The target is a HEPN domain-containing protein from Bacteroidota.

Target sequence: MKERAYAFFNEAIKKVNEANEELCRPEEDVVTYSVCKNAQFAIENYLKGFLLNNGKDPSNFNTIDSLYKECKAINAKFKDIDLSDFSCKSHQIDSRYCNEVTKVSNCFDIADNLDTFFRREKIIS

Starting nanobody, numbered sequentially along the chain: QLQLVESGGGLVQAGGSMRLSCAASRNIIPYEVGWHRQAPGKQRELVAKIRFKRTDYADSVKGRFTISRDNTKNTVYLQMNSLKVEDTAVYYCAAENSRRGEEYWGQGTQVTVSS

Modelled complex:
């Protein structure tokens, strides 16, 4: 197994767990942009790890959309991961998407679905 | 500590409908929430579960029962249509977060379907 791809997966798992911990706080205490930020980093790191694990240089892809398109080109099952209507800027928090618990939960759901998908496909354990 | 309180159970005629509610004491968004039931002398079985937008149902209730969630009320619902005598059981709400190793249960609500 490529150790660099494993580093991306471990970072993604850490970030999705941090987002989960934040979401489990009392709703009035949830820092919504932290959930959004951690979920975005988790998604980005899952996709970069997958590209690297398949011999692609992730530095050639600057957005989650570009990472996702390339991952889907390698494994068509990625079309089952719903990114179609969600815009989550990889380097900038968009206040329109990160200001309510309900809205940030969609970003977390995507990260959580990637984790589940990767475990089901035995990409991570 | 997450507390779950079921409501909406009672007596209903076969062919009828009933809606169960599971009210949570705090945010349930990161939890998988499910309804389980236990008939007298039977093992408890999963009826339906929901995580985000994903739902799953036992074969015996598919097409008749619908699970849904209202995150603004921290409440999960089980809409039960076309009820059968075999649906008679105590219905329990459960919430799980596997990333935290957490599992919470309500006290249950009796559903009785009369012929």
């Amino acid at each position: 197994m490529k150790e660099r791809a494993y580093a991306f997966f471990n970072e993604a798992i850490k970030k999705v767990n941090e987002a989960n911990e934040e979401l489990c706080r009392p709703e009035e205490d949830v820092v919504t942009y932290s959930v959004c930020k951690n979920a975005q980093f988790a998604i980005e790191n899952y996709l970069k790890g997958f590209l690297l694990n398949n011999g692609k240089d992730p530095s050639n892809f600057n957005t989650i959309d570009s990472l996702y398109k390339e991952c889907k080109a390698i494994n068509a099952k990625f079309k089952d991961i719903d990114l179609s209507d969600f815009s989550c800027k990889s380097h900038q928090i968009d206040s329109r998407y990160c200001n309510e618990v309900t809205k940030v939960s969609n970003c977390f759901d995507i990260a959580d679905n990637l984790d589940t998908f990767f475990r089901r496909e035995k990409i991570i354990s | 500590q997450l507390q779950l309180v079921e409501s909406g159970g009672g007596l209903v005629q076969a062919g009828g409908s009933m809606r169960l509610s599971c009210a949570a004491s705090r945010n349930i968004i990161p939890y998988e929430v499910g309804w389980h039931r236990q008939a007298p002398g039977k093992q408890r079985e999963l009826v339906a579960k929901i995580r985000f937008k994903r739902t799953d149902y036992a074969d015996s209730v598919k097409g008749r029962f619908t699970i849904s969630r209202d995150n603004t009320k921290n409440t999960v619902y089980l809409q039960m249509n076309s009820l059968k005598v075999e649906d008679t059981a105590v219905y329990y709400c459960a919430a799980e977060n596997s990333r935290r190793g957490e599992e919470y249960w309500g006290q249950g609500t009796q559903v009785t379907v009369s012929s």

Every structure and outcome below was predicted by modelling the binder with its target, not measured.

## Trial 1: All three binding loops

Four binder mutations came together: tyrosine 31 to asparagine, phenylalanine 52 to proline, asparagine 97 to tyrosine and arginine 99 to tyrosine. On the target, the first three had touched Cys24, the Phe108–Asp109 pair and Asn20, respectively, while the arginine's contacts included salt bridges to Asp112 and Asp115.

The variant greatly underperformed the starting baseline in silico. No reliable binding pose emerged, and no one mutation could be blamed.

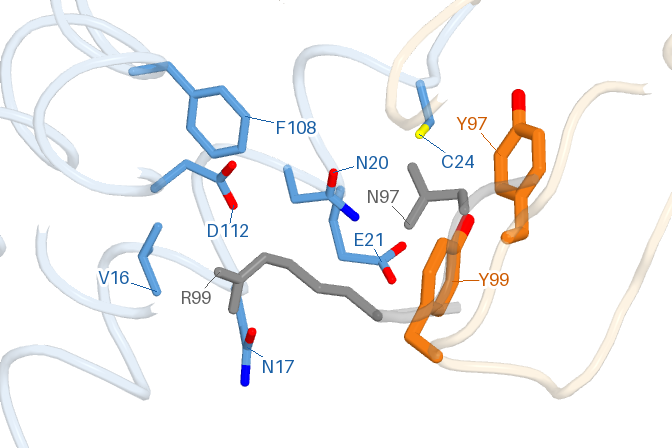
Binder Tyr97 and Tyr99, overlaid on the earlier pose near target Asn20 and Asp112, with old side chains gray, new ones orange and target residues blue. In every panel, a dashed line is a polar contact in that particular model; the text counts only contacts that most of the models share.

## Trial 2: Position 30 and CDR2

This trial changed proline 30 to valine, arginine 51 to glutamine, phenylalanine 52 to asparagine and arginine 54 to isoleucine. Pro30 had rested on target Leu23 and Cys24, Arg51 had paired with Asp112, Phe52 had covered Phe108 and Asp109, and Arg54 had grazed Asn113.

The modelled interaction got weaker. Binder Gln51 and Asn52 both hydrogen-bonded to target Asp112, but these polar contacts may have been poor compensation for lost aromatic packing.

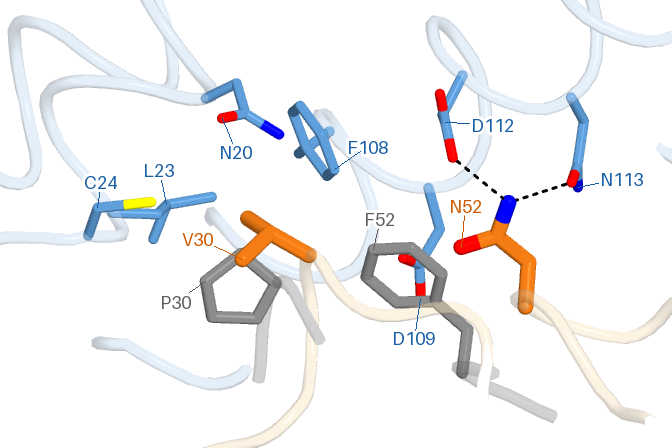
Mutations to binder Asn52 and Val30, with target Leu23, Phe108 and Asp112.

## Trial 3: Tyrosine at 51

Mutating arginine 51 to tyrosine removed a salt bridge to target Asp112.

This design outperformed the baseline in silico and replaced it. The tyrosine both hydrogen-bonded to Asp112 and packed against it. Exposed salt bridges often yield little because both charges must shed water, so a rigid ring with a hydroxyl plausibly suited the site better.

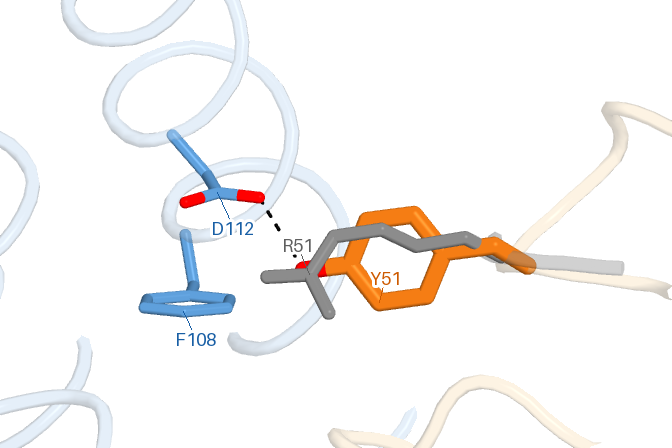
Arginine 51 to tyrosine, beside target Phe108 and Asp112.

## Trial 4: Isoleucine at 52

The mutation of phenylalanine 52 to isoleucine replaced a ring lying across target Ser105, Phe108 and Asp109.

The modelled interaction became much weaker. Isoleucine kept the latter two contacts but missed Ser105, suggesting that a short, branched side chain could not cover this stretch of helix.

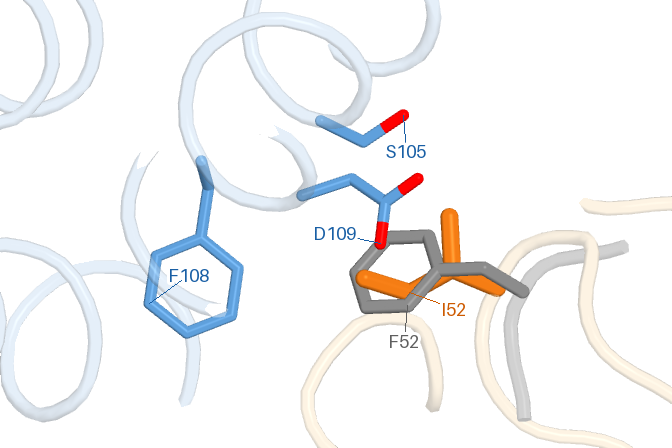
Phenylalanine 52 to isoleucine, against target Ser105, Phe108 and Asp109.

## Trial 5: CDR2 and CDR3

The mutations were tyrosine 51 to arginine, phenylalanine 52 to leucine, arginine 100 to leucine and glycine 101 to lysine. The two rings had lined the target helix from Ser105 to Asp112. Binder Arg100 had touched target Glu21 and Cys24, while Gly101 had no consistent partner.

In silico, the variant fell far short of the baseline. It lost packing on target Ser105 and Asp112 and a salt bridge to Glu21, any of which could have contributed.

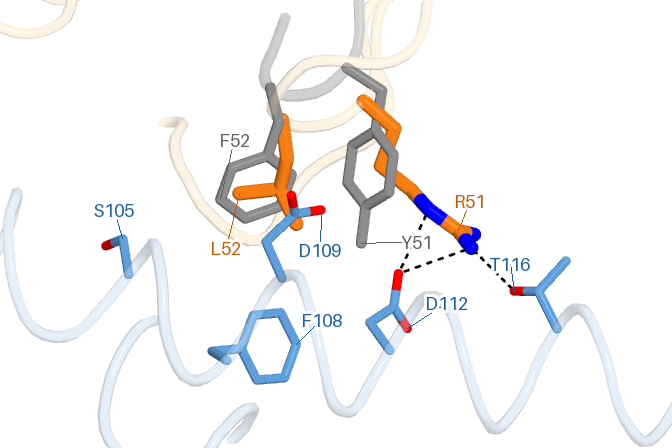
Mutations to binder Leu52 and Arg51, near target Ser105, Phe108 and Asp112.

## Trial 6: Positions 27 and 30

Asparagine 27 to leucine was paired with proline 30 to valine. The asparagine had hydrogen-bonded to the backbone of target Leu23, and the proline had contacted Leu23 and Cys24.

The modelled interaction got stronger, and both mutations joined Tyr51 in the baseline. Binder Leu27 met target Val101, while binder Val30 lay against target Leu23 and Phe108. Burying more nonpolar surface probably helped, although neither mutation was tested alone.

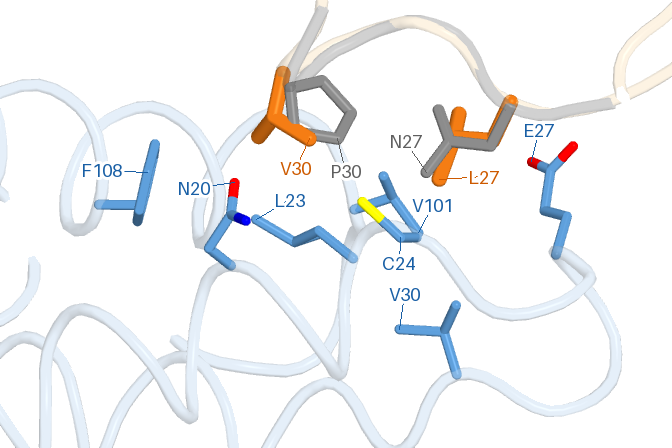
Mutations to binder Val30 and Leu27, among target Leu23, Val101 and Phe108.

## Trial 7: Position 30 and CDR2 again

This variant combined valine 30 to glycine, tyrosine 51 to methionine, phenylalanine 52 to tyrosine and arginine 54 to glycine. The first three had covered target Leu23 and the helix around Phe108, and the arginine had formed a salt bridge with Asp109.

It underperformed severely in silico and could not be placed reliably. The glycines may have cost both contacts and loop rigidity, but their effects were not isolated.

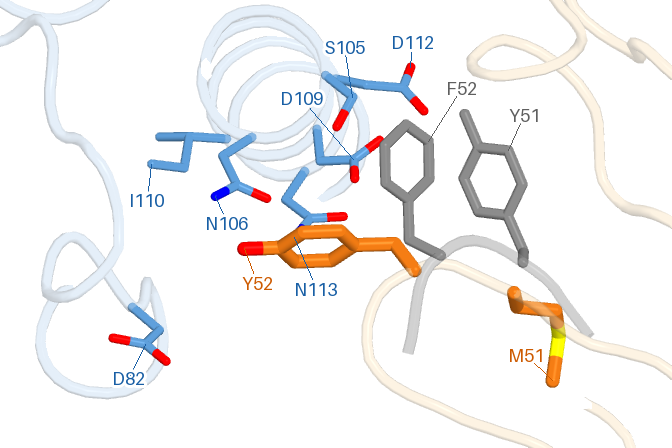
Mutations to binder Tyr52 and Met51, with target Ser105, Asp109 and Asp112.

## Trial 8: Positions 30, 31, 52 and 99

Valine 30 to leucine and tyrosine 31 to phenylalanine altered residues touching target Leu23, Cys24 and Phe108. With them came phenylalanine 52 to leucine, over target Ser105, and arginine 99 to serine, opposite Asp112 and Asp115.

The modelled interaction weakened sharply, leaving no dependable pose. Serine could not supply the arginine's salt bridges, which was one possible cause among several.

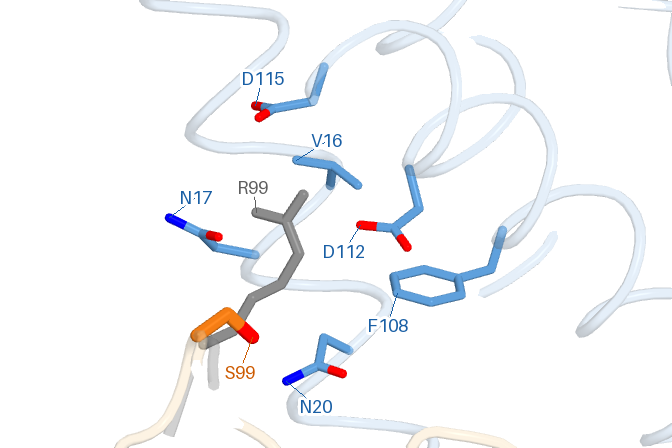
Arginine 99 to serine, overlaid on the earlier pose near target Asp112 and Asp115.

## Trial 9: Phenylalanine at 29

Isoleucine 29 to phenylalanine enlarged a side chain resting on target Val101 and Ser105.

The variant underperformed in silico. The ring kept both contacts and added target Leu23, so lost contacts did not explain the result. Its bulk may have fitted less comfortably.

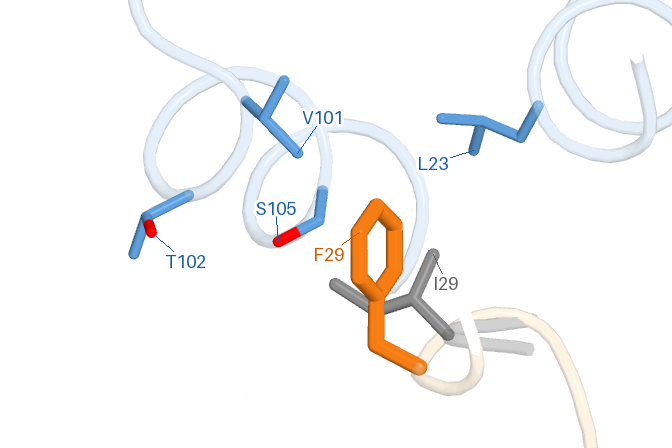
Isoleucine 29 to phenylalanine, near target Leu23, Val101 and Ser105.

## Trial 10: Positions 27, 29, 54 and 100

The trial changed leucine 27 to phenylalanine, isoleucine 29 to threonine, arginine 54 to proline and arginine 100 to lysine. The first two had shared target Val101, and the arginines had paired with Asp109 and Glu21, respectively.

A far weaker modelled interaction followed, with the binder's placement uncertain. Threonine's polarity or proline's backbone constraint might have been responsible.

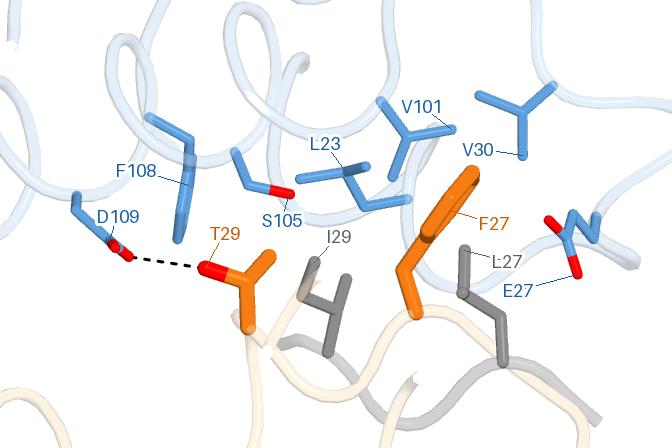
Mutations to binder Phe27 and Thr29, with target Leu23, Val101 and Ser105.

## Trial 11: Tyrosine at 27

Leucine 27 to tyrosine changed a residue packed against target Val101.

The modelled interaction weakened. Tyrosine still touched Val101 and also reached target Glu27, so the contacts offered no clear explanation.

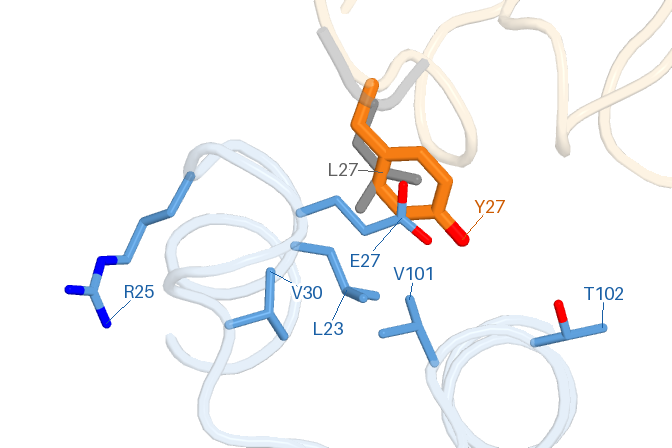
Leucine 27 to tyrosine, beside target Glu27 and Val101.

## Trial 12: Leucine at 52

Phenylalanine 52 to leucine was now made alone, removing the ring from target Ser105, Phe108 and Asp109.

Leucine underperformed phenylalanine in silico. It gained target Asp112 but, like isoleucine, lost Ser105. Hydrophobicity alone was apparently insufficient without the ring's broad, flat face.

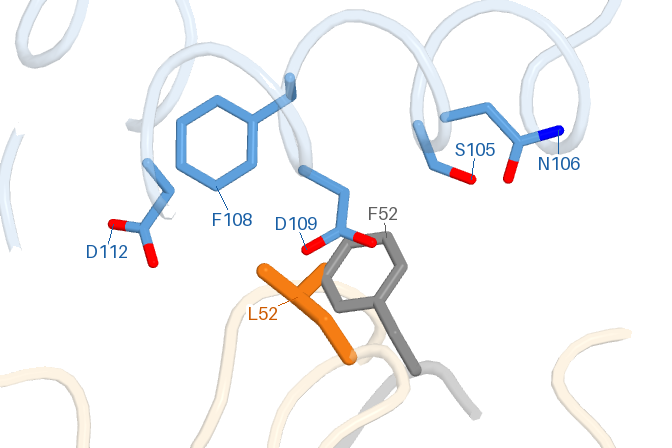
Phenylalanine 52 to leucine, with target Ser105, Phe108, Asp109 and Asp112.

## Trial 13: Isoleucine at 30

Valine 30 to isoleucine added one carbon to a binder residue touching target Leu23 and Phe108.

The result was a weaker modelled interaction. Isoleucine reached target Asn20 and Cys24 as well, but may have crowded a space that valine already filled. More contacts need not mean a better fit.

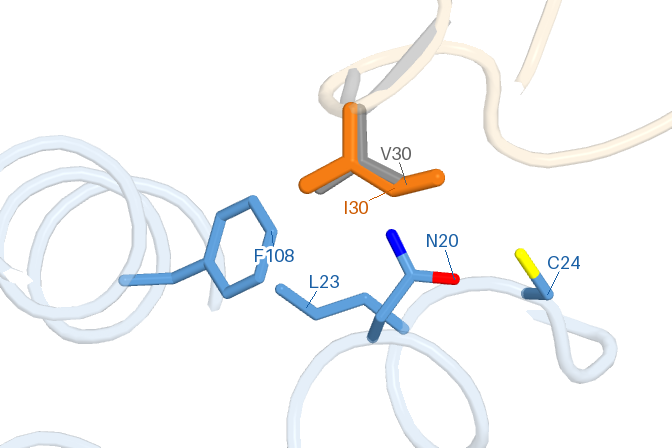
Valine 30 to isoleucine, among target Asn20, Leu23, Cys24 and Phe108.

## Trial 14: CDR1 and CDR3

The mutations were leucine 27 to tyrosine, tyrosine 31 to tryptophan, arginine 100 to lysine and glycine 101 to lysine. On the target, the leucine had touched Val101, the tyrosine Cys24, and the arginine Glu21 and Cys24. The glycine had no regular partner.

The combination outperformed the baseline in silico, and all four mutations were carried forward. Binder Tyr27 spanned target Glu27, Val30 and Val101. The binder's Trp31 and Lys100 preserved their predecessors' contacts, while Lys101 made no lasting one. Nearby, binder Arg26, Ile29 and Val30 gained packing on target Pro26, Leu23 and Asn20, respectively.

Because Tyr27 alone had underperformed, the gain evidently needed at least one companion mutation. Together they may have seated CDR1 more closely.

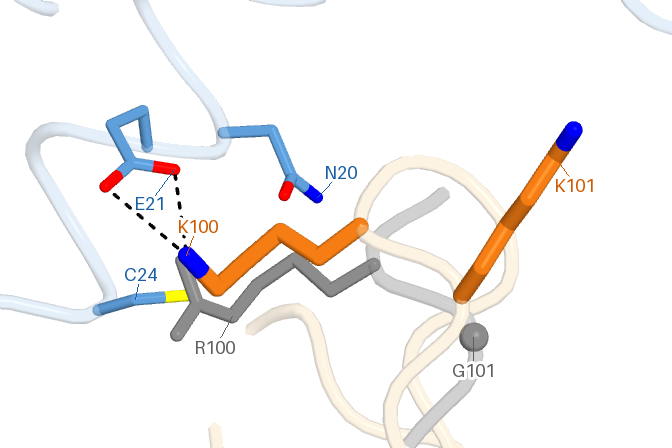
Mutations to binder Lys100 and Lys101, with target Asn20, Glu21 and Cys24.

## Trial 15: Arginine at 51

Tyrosine 51 to arginine replaced the ring that packed against and hydrogen-bonded to target Asp112.

The modelled interaction got much weaker. The original salt bridge returned, but the packing disappeared, and binder Ile29 lost target Val101. As in trial 3, shape seemed to matter more here than complementary charge.

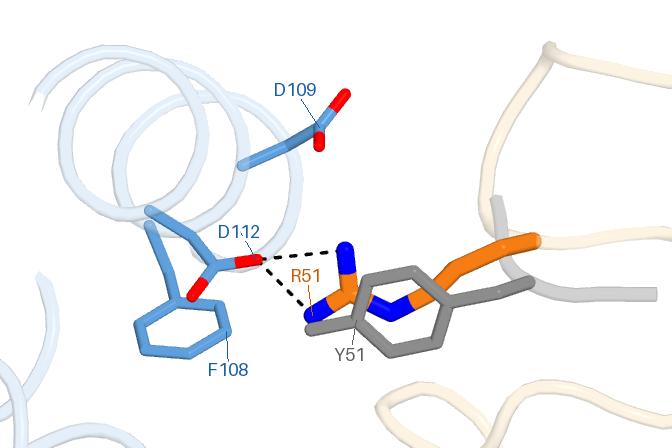
Tyrosine 51 to arginine, near target Phe108, Asp109 and Asp112.

## Trial 16: Positions 26, 30, 52 and 99

This trial combined arginine 26 to tyrosine, valine 30 to glutamine, phenylalanine 52 to lysine and arginine 99 to threonine. Binder Arg26 had hydrogen-bonded to the backbone of target Cys24. The valine and phenylalanine had shared target Phe108, and binder Arg99 had bridged two target aspartates.

The variant underperformed by a wide margin in silico, with no trustworthy pose. Polar groups at a hydrophobic patch and the loss of salt bridges were both plausible causes.

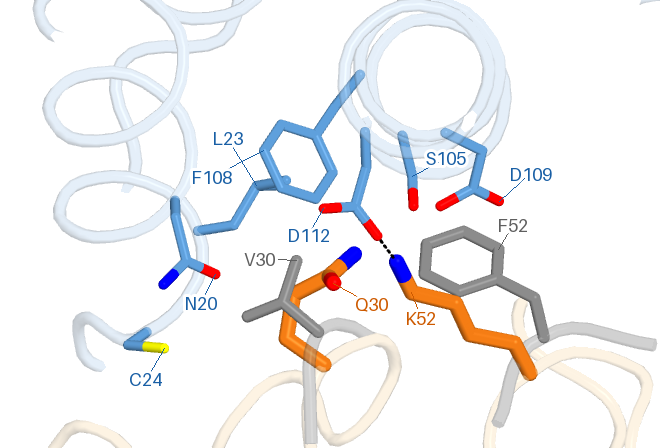
Mutations to binder Gln30 and Lys52, with target Leu23, Phe108 and Asp109.

## Trial 17: Alanine at 99

Arginine 99 to alanine shortened a side chain that lay along target Val16 and Asn20, hydrogen-bonded to Asn17 and formed salt bridges with Asp112 and Asp115.

This single mutation made the modelled interaction far weaker, and no well-defined complex remained. The arginine's reach, charge or both apparently anchored the binder.

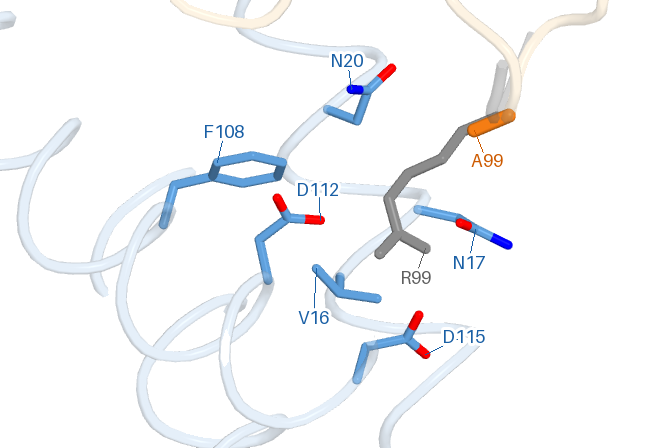
Arginine 99 to alanine, overlaid on the earlier pose near target Val16, Asp112 and Asp115.

## Trial 18: Positions 27, 29, 52 and 100

Tyrosine 27 to asparagine and isoleucine 29 to leucine changed two neighbours of target Val101. Phenylalanine 52 to leucine and lysine 100 to arginine changed partners of target Phe108 and Glu21, respectively.

In silico, the design greatly underperformed the baseline. Binder Asn27 exchanged packing for hydrogen bonds to the backbone of target Leu23 and Arg25, and neither new leucine reached Ser105. The Glu21 salt bridge survived, so reduced packing was the likelier cause.

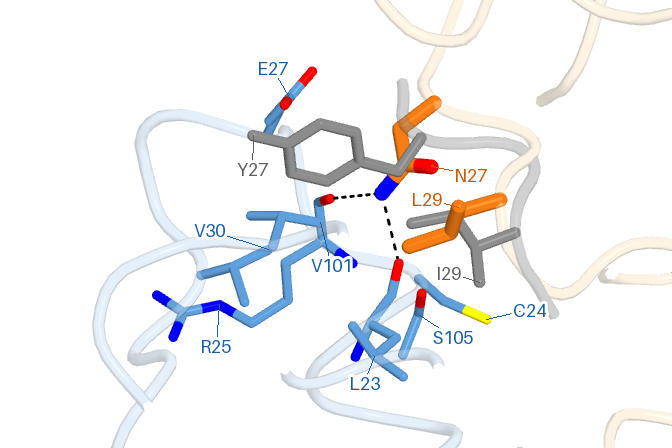
Mutations to binder Asn27 and Leu29, with target Leu23, Arg25, Val101 and Ser105.

## Trial 19: Lysine at 99

Arginine 99 to lysine altered the group contacting target Asn17, Asp112 and Asp115.

The modelled interaction was essentially unchanged, and the baseline kept arginine. Lysine retained the Asp112 salt bridge and packing on target Val16 and Asn20, and added Phe108. It lost Asn17 and Asp115, suggesting that a long, positive side chain was the main requirement.

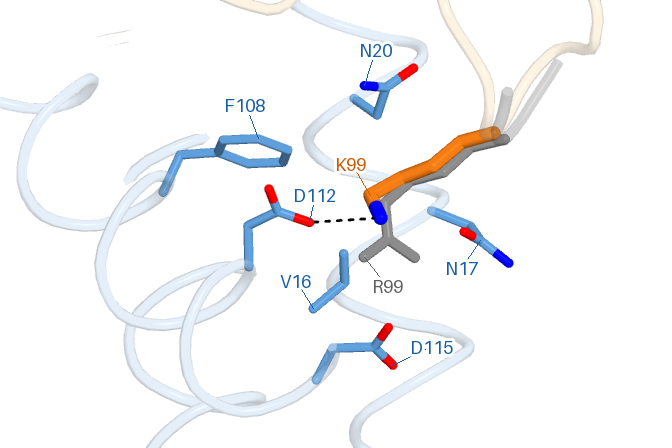
Arginine 99 to lysine, among target Val16, Asn20, Phe108 and Asp112.

## What the predictions favor

The best design came from trial 14 and far outperformed the starting nanobody in silico. It differed from the start by Tyr27, Val30, Trp31, Tyr51, Lys100 and Lys101.

Final sequence: QLQLVESGGGLVQAGGSMRLSCAASRYIIVWEVGWHRQAPGKQRELVAKIYFKRTDYADSVKGRFTISRDNTKNTVYLQMNSLKVEDTAVYYCAAENSRKKEEYWGQGTQVTVSS

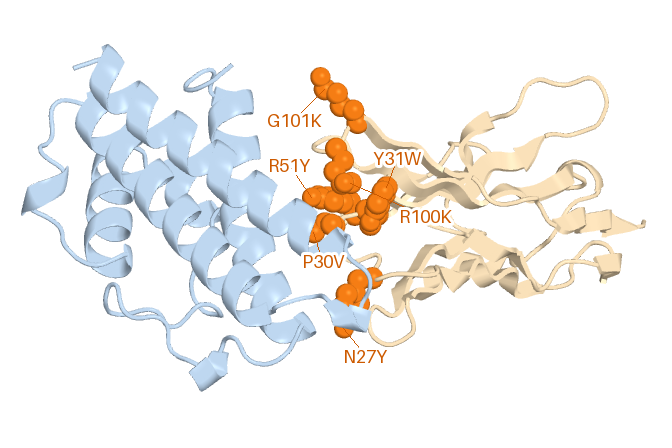
The final complex, with the target pale blue, the binder pale orange and side chains that differ from the start as orange spheres.

The predictions favor a long, positive side chain at binder position 99, either arginine or lysine, reaching target Asp112. That same aspartate is better served from binder position 51 by tyrosine than by another arginine. Beside it, binder Phe52 supplies a flat ring across target Ser105, Phe108 and Asp109.

In CDR1, they favor closely fitted hydrophobic residues, binder Ile29 and Val30, against target Leu23, Val101 and Phe108. Binder Tyr27 was favored only together with Trp31, Lys100 and Lys101. At binder position 100, both lysine and arginine maintain the modelled salt bridge to target Glu21.

The predictions argue against truncating position 99, restoring arginine at 51, substituting an aliphatic side chain at 52, or enlarging 29 or 30 merely to touch more of the target.